Interviewer: How does the starting nanobody sit on its target, a glutaredoxin domain-containing protein from Micrococcales?

The target sequence is MTTDDAQRQPQATWASAQSMLADDHAVVLWKPDCEFSAQLMDELRGHPAITWVNVREDEDANARVRELNDGNELTPTVLVGEQVFRNPSADELRATLPG

The starting design is EVQLVESGGGLVQAGGSLGLSCSASGLTVSDYSIGWYRQAPGKQREFVARIFTTGRTAYADTVKGRFTISRDNAKNTVYLQMNSLKPEDTAVYYCSSNRIGSGEYWGQGTLVTVSS

Predicted starting complex, target first:
Amino acid sequence: MTTDDAQRQPQATWASAQSMLADDHAVVLWKPDCEFSAQLMDELRGHPAITWVNVREDEDANARVRELNDGNELTPTVLVGEQVFRNPSADELRATLPG
Amino acid sequence: EVQLVESGGGLVQAGGSLGLSCSASGLTVSDYSIGWYRQAPGKQREFVARIFTTGRTAYADTVKGRFTISRDNAKNTVYLQMNSLKPEDTAVYYCSSNRIGSGEYWGQGTLVTVSS
């Protein structure tokens, strides 16, 4: 099975995503085969204020997601400015972000 | 030790109003993003409202125009004013604190029952 979700969305590295951290921008740490990640990506496809980072393809992102979750690779984990949202709904993210 | 304690829950008739409080100890509420969530029996927890460290607020579509979140730094307390209540607002309401580099903290919840 292809990783169609990853191919449909531009993927950032953790290094580049760090520069996007802001109160009006979401960095989503996600992984393939996570149903919650897939649902979030489907609901928010193309949102201009969201940057997607695949933690299975970026070692620094993987380390970061585990650091944020007591060692667990919990996805989706979403950073907005100084906040961490663990498995947030698309509705919560839309309410949090501009536009 | 960090504690968040919700209060103000109760029984109210549809169309009525109720004010909830989230009192914090062990953290300063202005340093955290504080959110309200609710969970009705048999349903998943859902987002209600959030106040950011900057004072910006965000609301779920289902409560916009009816609910207001606010913060009183002197009392280290976050409030949720709920107006025009509907039976669908019946749930246990929880407050939660959020900041990178800190643990996620949750209160015990306060029950709000809206009768028709």

Designer: Every structure and binding effect here is computed, not measured. Numbering runs sequentially along each chain.

The binder's CDR3 lies along a target strand. Ile100 pairs backbones with the target's Glu82 and packs against Leu79, Glu82, Gln83 and Val84. The binder's Asn98 hydrogen-bonds to the Val84 backbone and, like Ser33, rests against Gln83.

On a neighbouring target helix, Glu92 takes a salt bridge from the binder's Arg50 and a hydrogen bond from Tyr37, while the binder's Phe47 covers Glu92 and Ala95. The binder's Phe52 spans the target's Gln83 and Thr96, and Arg56 hydrogen-bonds to the backbones of Asp23 and Thr96.

Interviewer: Each variant mutates the incumbent, the best binder so far. Is serine in place of Phe52, with valine in place of Ile100, favourable for binding?

Designer: No, it is predicted to be unfavourable, and no reliable pose emerges. Serine may be too small to cover the target's Thr96 as the ring does, but the two mutations aren't separated here.

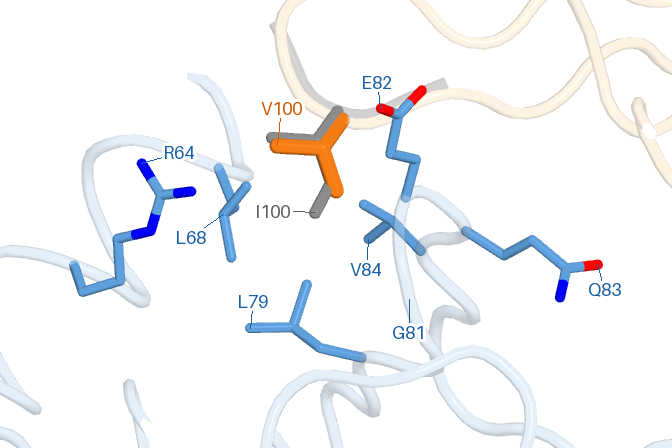
Valine in place of Ile100 near the target's Leu79, Glu82 and Val84, with the old side chain gray, the new one orange and target residues blue. Each close-up shows one of several predicted models, with close polar atoms joined by dashes; the text follows the consensus of the predictions, so the two can differ.

Interviewer: Would you expect aspartate in place of Arg56, glutamate in place of Ala58 and arginine in place of Asn98 to loosen the hold?

Designer: Yes, the predicted hold loosens greatly, leaving the placement uncertain. Aspartate cannot donate Arg56's hydrogen bonds, and arginine may be too long for Asn98's spot beside the target strand.

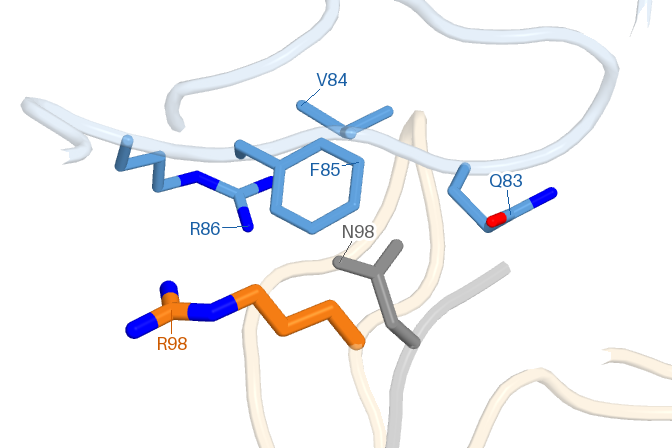
Arginine in place of Asn98, laid onto the incumbent's pose near the target's Gln83 and Val84.

Interviewer: Describe the change in predicted affinity with methionine in place of Phe52 and valine in place of Ile100.

Designer: Predicted affinity rises, making this the incumbent. Met52 keeps the target's Thr96 but leaves Gln83. Val100 keeps the backbone pairing and loses only Leu79. The earlier serine variant also has valine, so methionine outperforms serine at 52, perhaps because Thr96 suits a larger, nonpolar neighbour.

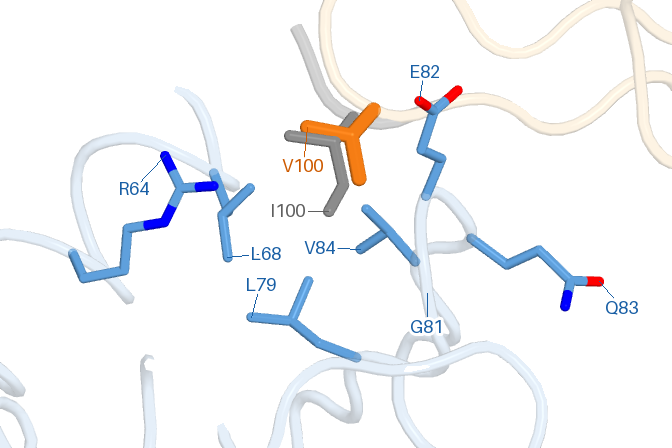
Valine in place of Ile100 beside the target's Leu79, Glu82, Gln83 and Val84.

Interviewer: With valine in place of Tyr59, leucine in place of Asn98 and histidine in place of Val100, is the binder a weaker or stronger partner?

Designer: Much weaker, the prediction suggests, with no settled pose. Tyr59 only grazes the target's Ala95, so I suspect the strand contacts: leucine lacks Asn98's hydrogen-bonding amide, and histidine is bulkier and more polar than valine.

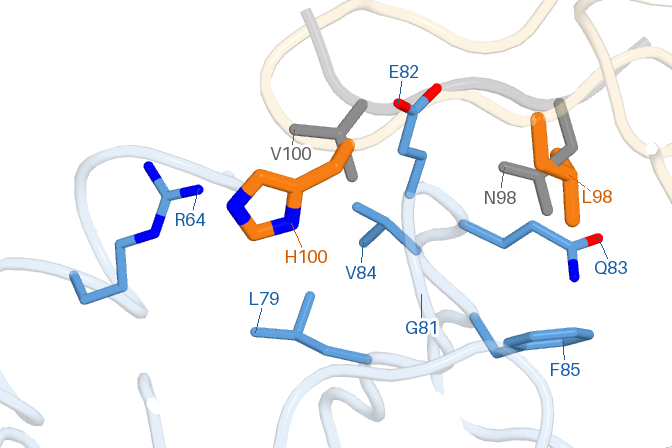
Histidine in place of Val100 and leucine in place of Asn98, near the target's Glu82, Gln83 and Val84.

Interviewer: Is asparagine in place of Ser33, with isoleucine in place of Val100, a favourable change?

Designer: No, it is computed to be unfavourable, and its pose is doubtful. In the incumbent, Ser33 hydrogen-bonds to the target's Gln83, and asparagine may crowd that spot. Isoleucine fits the starting design, which makes it the less obvious suspect.

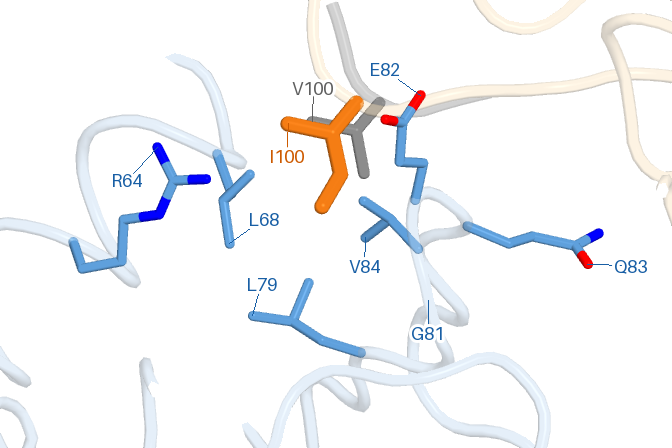
Isoleucine in place of Val100 near the target's Leu79, Glu82 and Val84.

Interviewer: Would glycine in place of Tyr59 and lysine in place of Glu104 loosen the hold?

Designer: Yes, sharply, in the prediction, and no dependable pose remains. The binder's Glu104 forms a salt bridge with the target's Arg86, which lysine would presumably repel. Losing Tyr59's ring might also unsettle the binder itself.

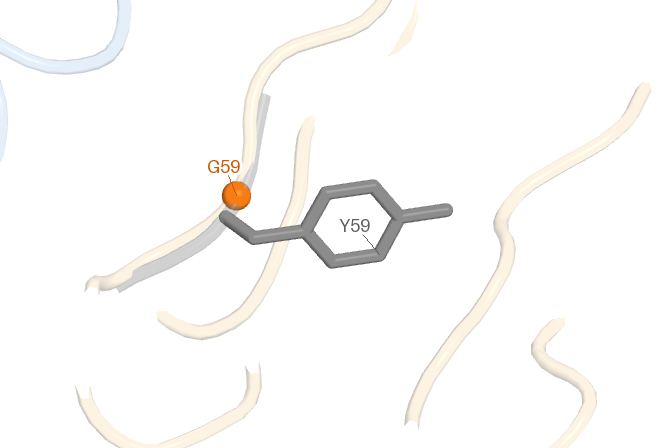
Glycine in place of Tyr59, with no target residue close enough to draw.

Interviewer: What happens to predicted affinity with histidine in place of Arg50, leucine in place of Met52 and tyrosine in place of Val100?

Designer: Predicted affinity falls steeply, and the pose is unresolved. Arg50 both bridges to the target's Glu92 and lies against Phe85. Histidine, shorter and mostly neutral, probably cannot do both, and tyrosine may crowd the strand.

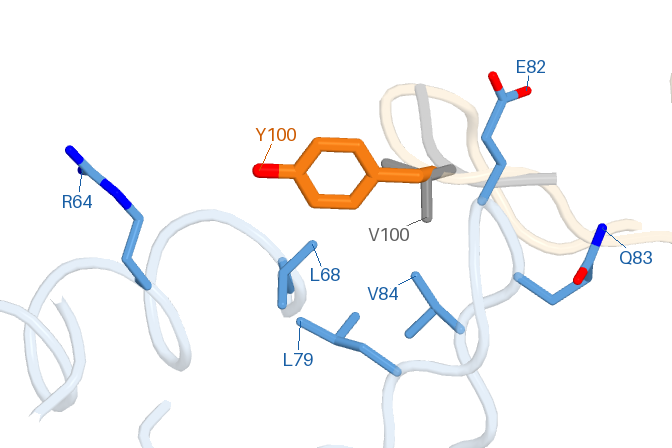
Tyrosine in place of Val100 near the target's Leu68, Glu82 and Val84.

Interviewer: Do valine in place of Arg56 and isoleucine in place of Val100 make a weaker or stronger partner?

Designer: Far weaker, it appears from the prediction, with no clear placement. Valine's side chain cannot hydrogen-bond to the target's Asp23 and Thr96 backbones, which seems a greater loss than restoring isoleucine.

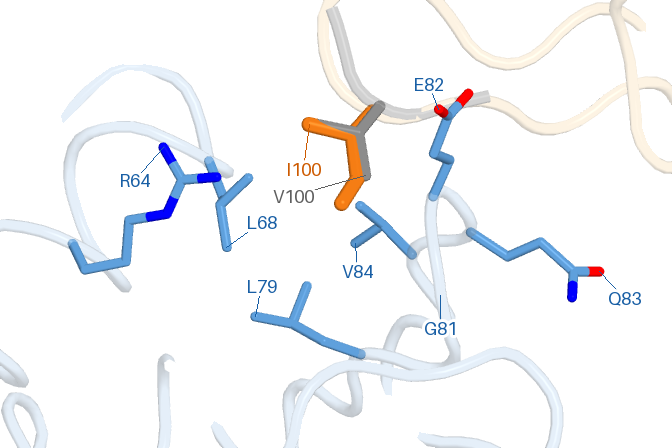
Isoleucine in place of Val100 beside the target's Leu79, Gln83 and Val84.

Interviewer: Are serine in place of Arg50, glutamine in place of Arg56 and lysine in place of Arg99 favourable together?

Designer: No, they are predicted to be very unfavourable, without a credible pose. Lysine could preserve Arg99's salt bridge to the target's Glu82, but serine cannot replace the bridge to Glu92, and glutamine has less reach than Arg56.

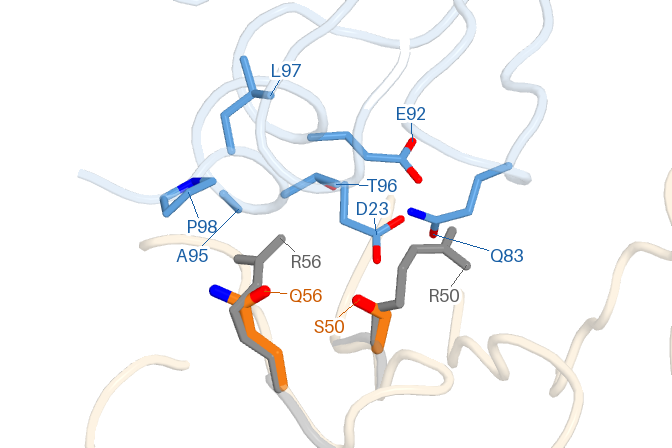
Glutamine in place of Arg56 and serine in place of Arg50, laid onto the incumbent's pose near the target's Asp23, Glu92 and Thr96.

Interviewer: Would you expect serine in place of Arg50 and lysine in place of Arg56 to loosen the hold?

Designer: Yes, the modelled hold loosens greatly, and the pose is again uncertain. Keeping a positive charge at 56 isn't enough here. The missing bridge to the target's Glu92 could explain it, or lysine may not reproduce arginine's branched hydrogen bonding.

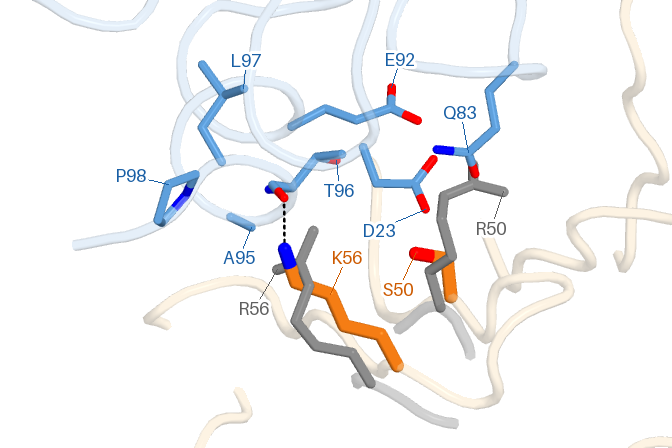
Lysine in place of Arg56 and serine in place of Arg50, near the target's Asp23, Glu92 and Thr96.

Interviewer: Describe the predicted effect of aspartate in place of Ser33 and tyrosine in place of Arg56.

Designer: Predicted affinity drops a long way, with no trustworthy pose. Aspartate puts a charge where a small hydroxyl meets the target's Gln83, and a rigid tyrosine probably cannot link the Asp23 and Thr96 backbones.

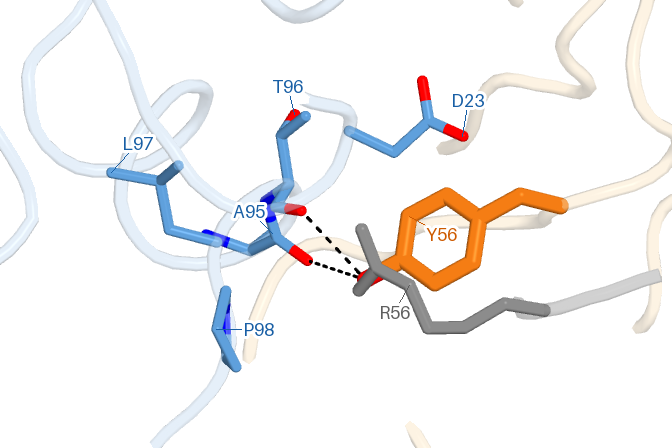
Tyrosine in place of Arg56 near the target's Asp23, Thr96 and Pro98.

Interviewer: Is the variant with tyrosine in place of both Arg50 and Asn98, plus methionine in place of Arg99, weaker or stronger?

Designer: Much weaker, as computed, and it cannot be placed reliably. It removes the charges that pair with the target's Glu92 and Glu82, and puts a large ring where a small amide meets Val84. Any of these could contribute.

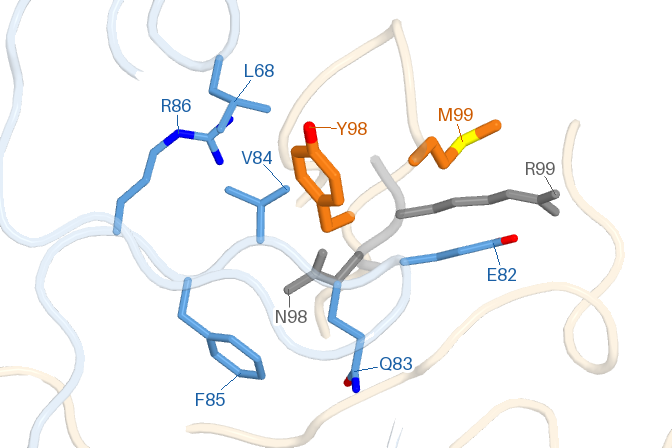
Tyrosine in place of Asn98 and methionine in place of Arg99, laid onto the incumbent's pose near the target's Glu82, Val84 and Arg86.

Interviewer: Is leucine in place of Ala58, with phenylalanine in place of Tyr59, favourable?

Designer: No, it is predicted to be strongly unfavourable, with no firm pose. Ala58 already rests against the target's Ala95, so leucine may not have room. Tyr59 loses only its hydroxyl, though a role for that isn't excluded.

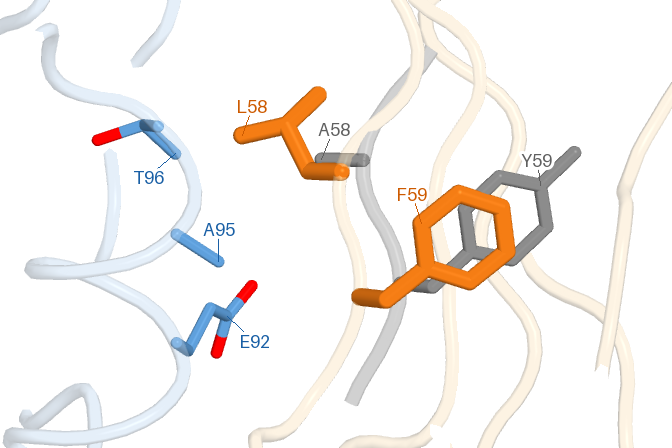
Leucine in place of Ala58 and phenylalanine in place of Tyr59, near the target's Glu92, Ala95 and Thr96.

Interviewer: Would glycine in place of Ala58 and aspartate in place of Gly101 loosen the hold?

Designer: No, the predicted hold tightens, and this becomes the incumbent. Gly58 only brushes the target's Ala95, perhaps letting the binder resettle: Arg56 now meets the target's Pro98, and Val100 meets Leu68. However, Ser33 loses its hydrogen bond to Gln83, and Asn98 its packing there. Gly101 has no steady contact, whereas Asp101 sits near the target's like-charged Glu82, and the binder's Asp61 approaches Asp91. These mixed contacts don't fully explain the gain.

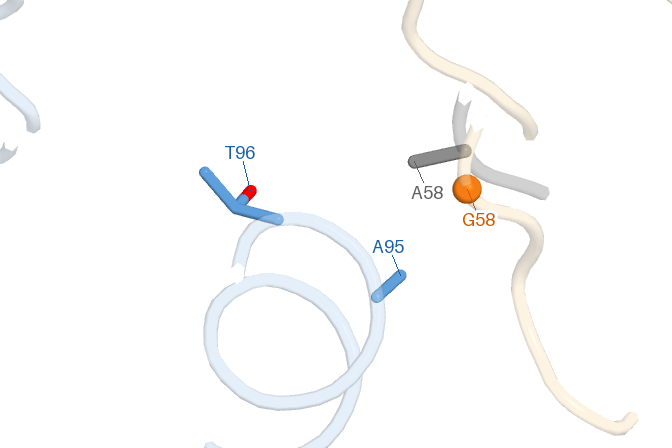
Glycine in place of Ala58 beside the target's Ala95 and Thr96.

Interviewer: How does predicted affinity change with asparagine in place of Arg50, isoleucine in place of Thr57 and histidine in place of Val100?

Designer: Predicted affinity falls heavily, and no convincing pose remains. Thr57 scarcely reaches the target's Ala95. Likelier causes are losing Arg50's bridge to Glu92 and putting a polar ring beside the target's Leu68 and Val84.

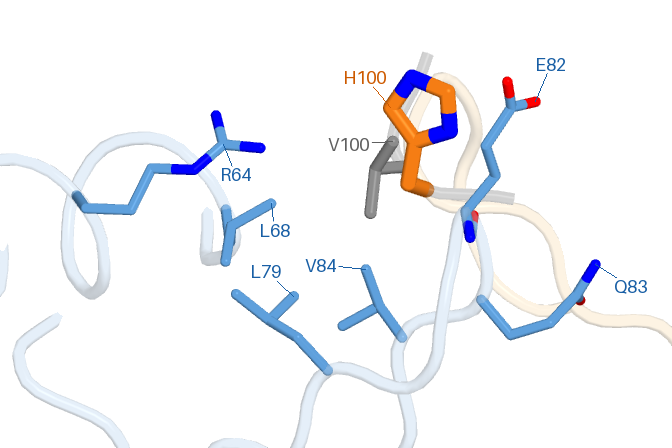
Histidine in place of Val100 near the target's Leu68, Glu82 and Val84.

Interviewer: Do asparagine in place of Thr54, proline in place of Gly103 and glutamine in place of Glu104 make a weaker or stronger partner?

Designer: Stronger, the prediction indicates, so it takes over as incumbent. Position 54 still only grazes the target's Asp23, and 103 still has no steady contact. Gln104 gives up the salt bridge to Arg86 and just brushes it. Arg99's bridge to Glu82 and Val100's contact with Leu68 also go, while Ser33 and Asn98 regain their contacts with Gln83. Proline may stiffen CDR3 helpfully, but no mutation can be credited alone.

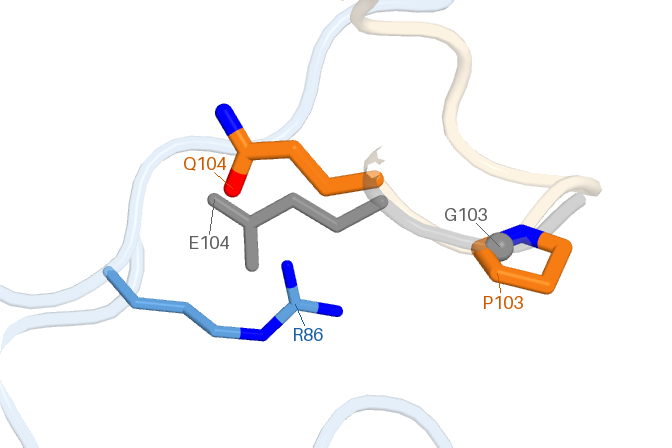
Glutamine in place of Glu104 and proline in place of Gly103, near the target's Arg86.

Interviewer: Which design is best overall?

Designer: That one, carrying Met52, Asn54, Gly58, Val100, Asp101, Pro103 and Gln104. It is predicted to bind far better than the start, with a confidently modelled interface.

Its sequence is EVQLVESGGGLVQAGGSLGLSCSASGLTVSDYSIGWYRQAPGKQREFVARIMTNGRTGYADTVKGRFTISRDNAKNTVYLQMNSLKPEDTAVYYCSSNRVDSPQYWGQGTLVTVSS

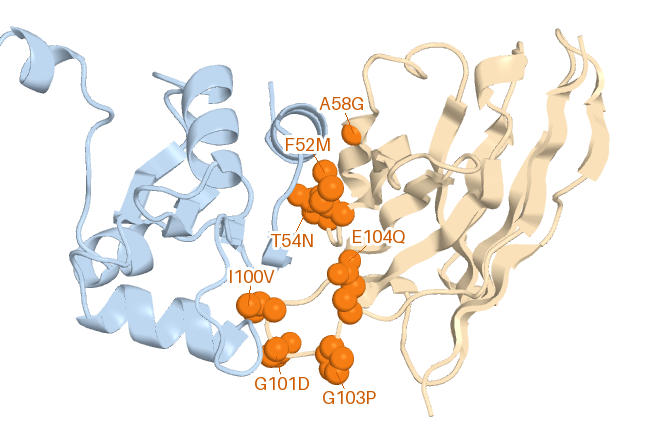
The final complex, with the target pale blue, the binder pale orange and side chains that differ from the start as orange spheres.

Interviewer: What does this target want from a binder?

Designer: The predictions favour gripping both strand and helix. Along the target's Glu82 to Val84, they favour a compact hydrophobic residue at binder position 100 with its backbone paired, and small polar side chains at 33 and 98. Around the target's Glu92, Ala95 and Thr96, they favour Arg50's salt bridge, aromatics at 37 and 47, methionine at 52 and Arg56's backbone hydrogen bonds, with little bulk at 58. The salt bridges from 99 and 104 appear dispensable.

They disfavour replacing Arg50 or Arg56, putting rings at 100, enlarging 33, 58 or 98, and facing the target's Arg86 with a positive charge. Since the mutations all come in combinations, each of these preferences remains an inference.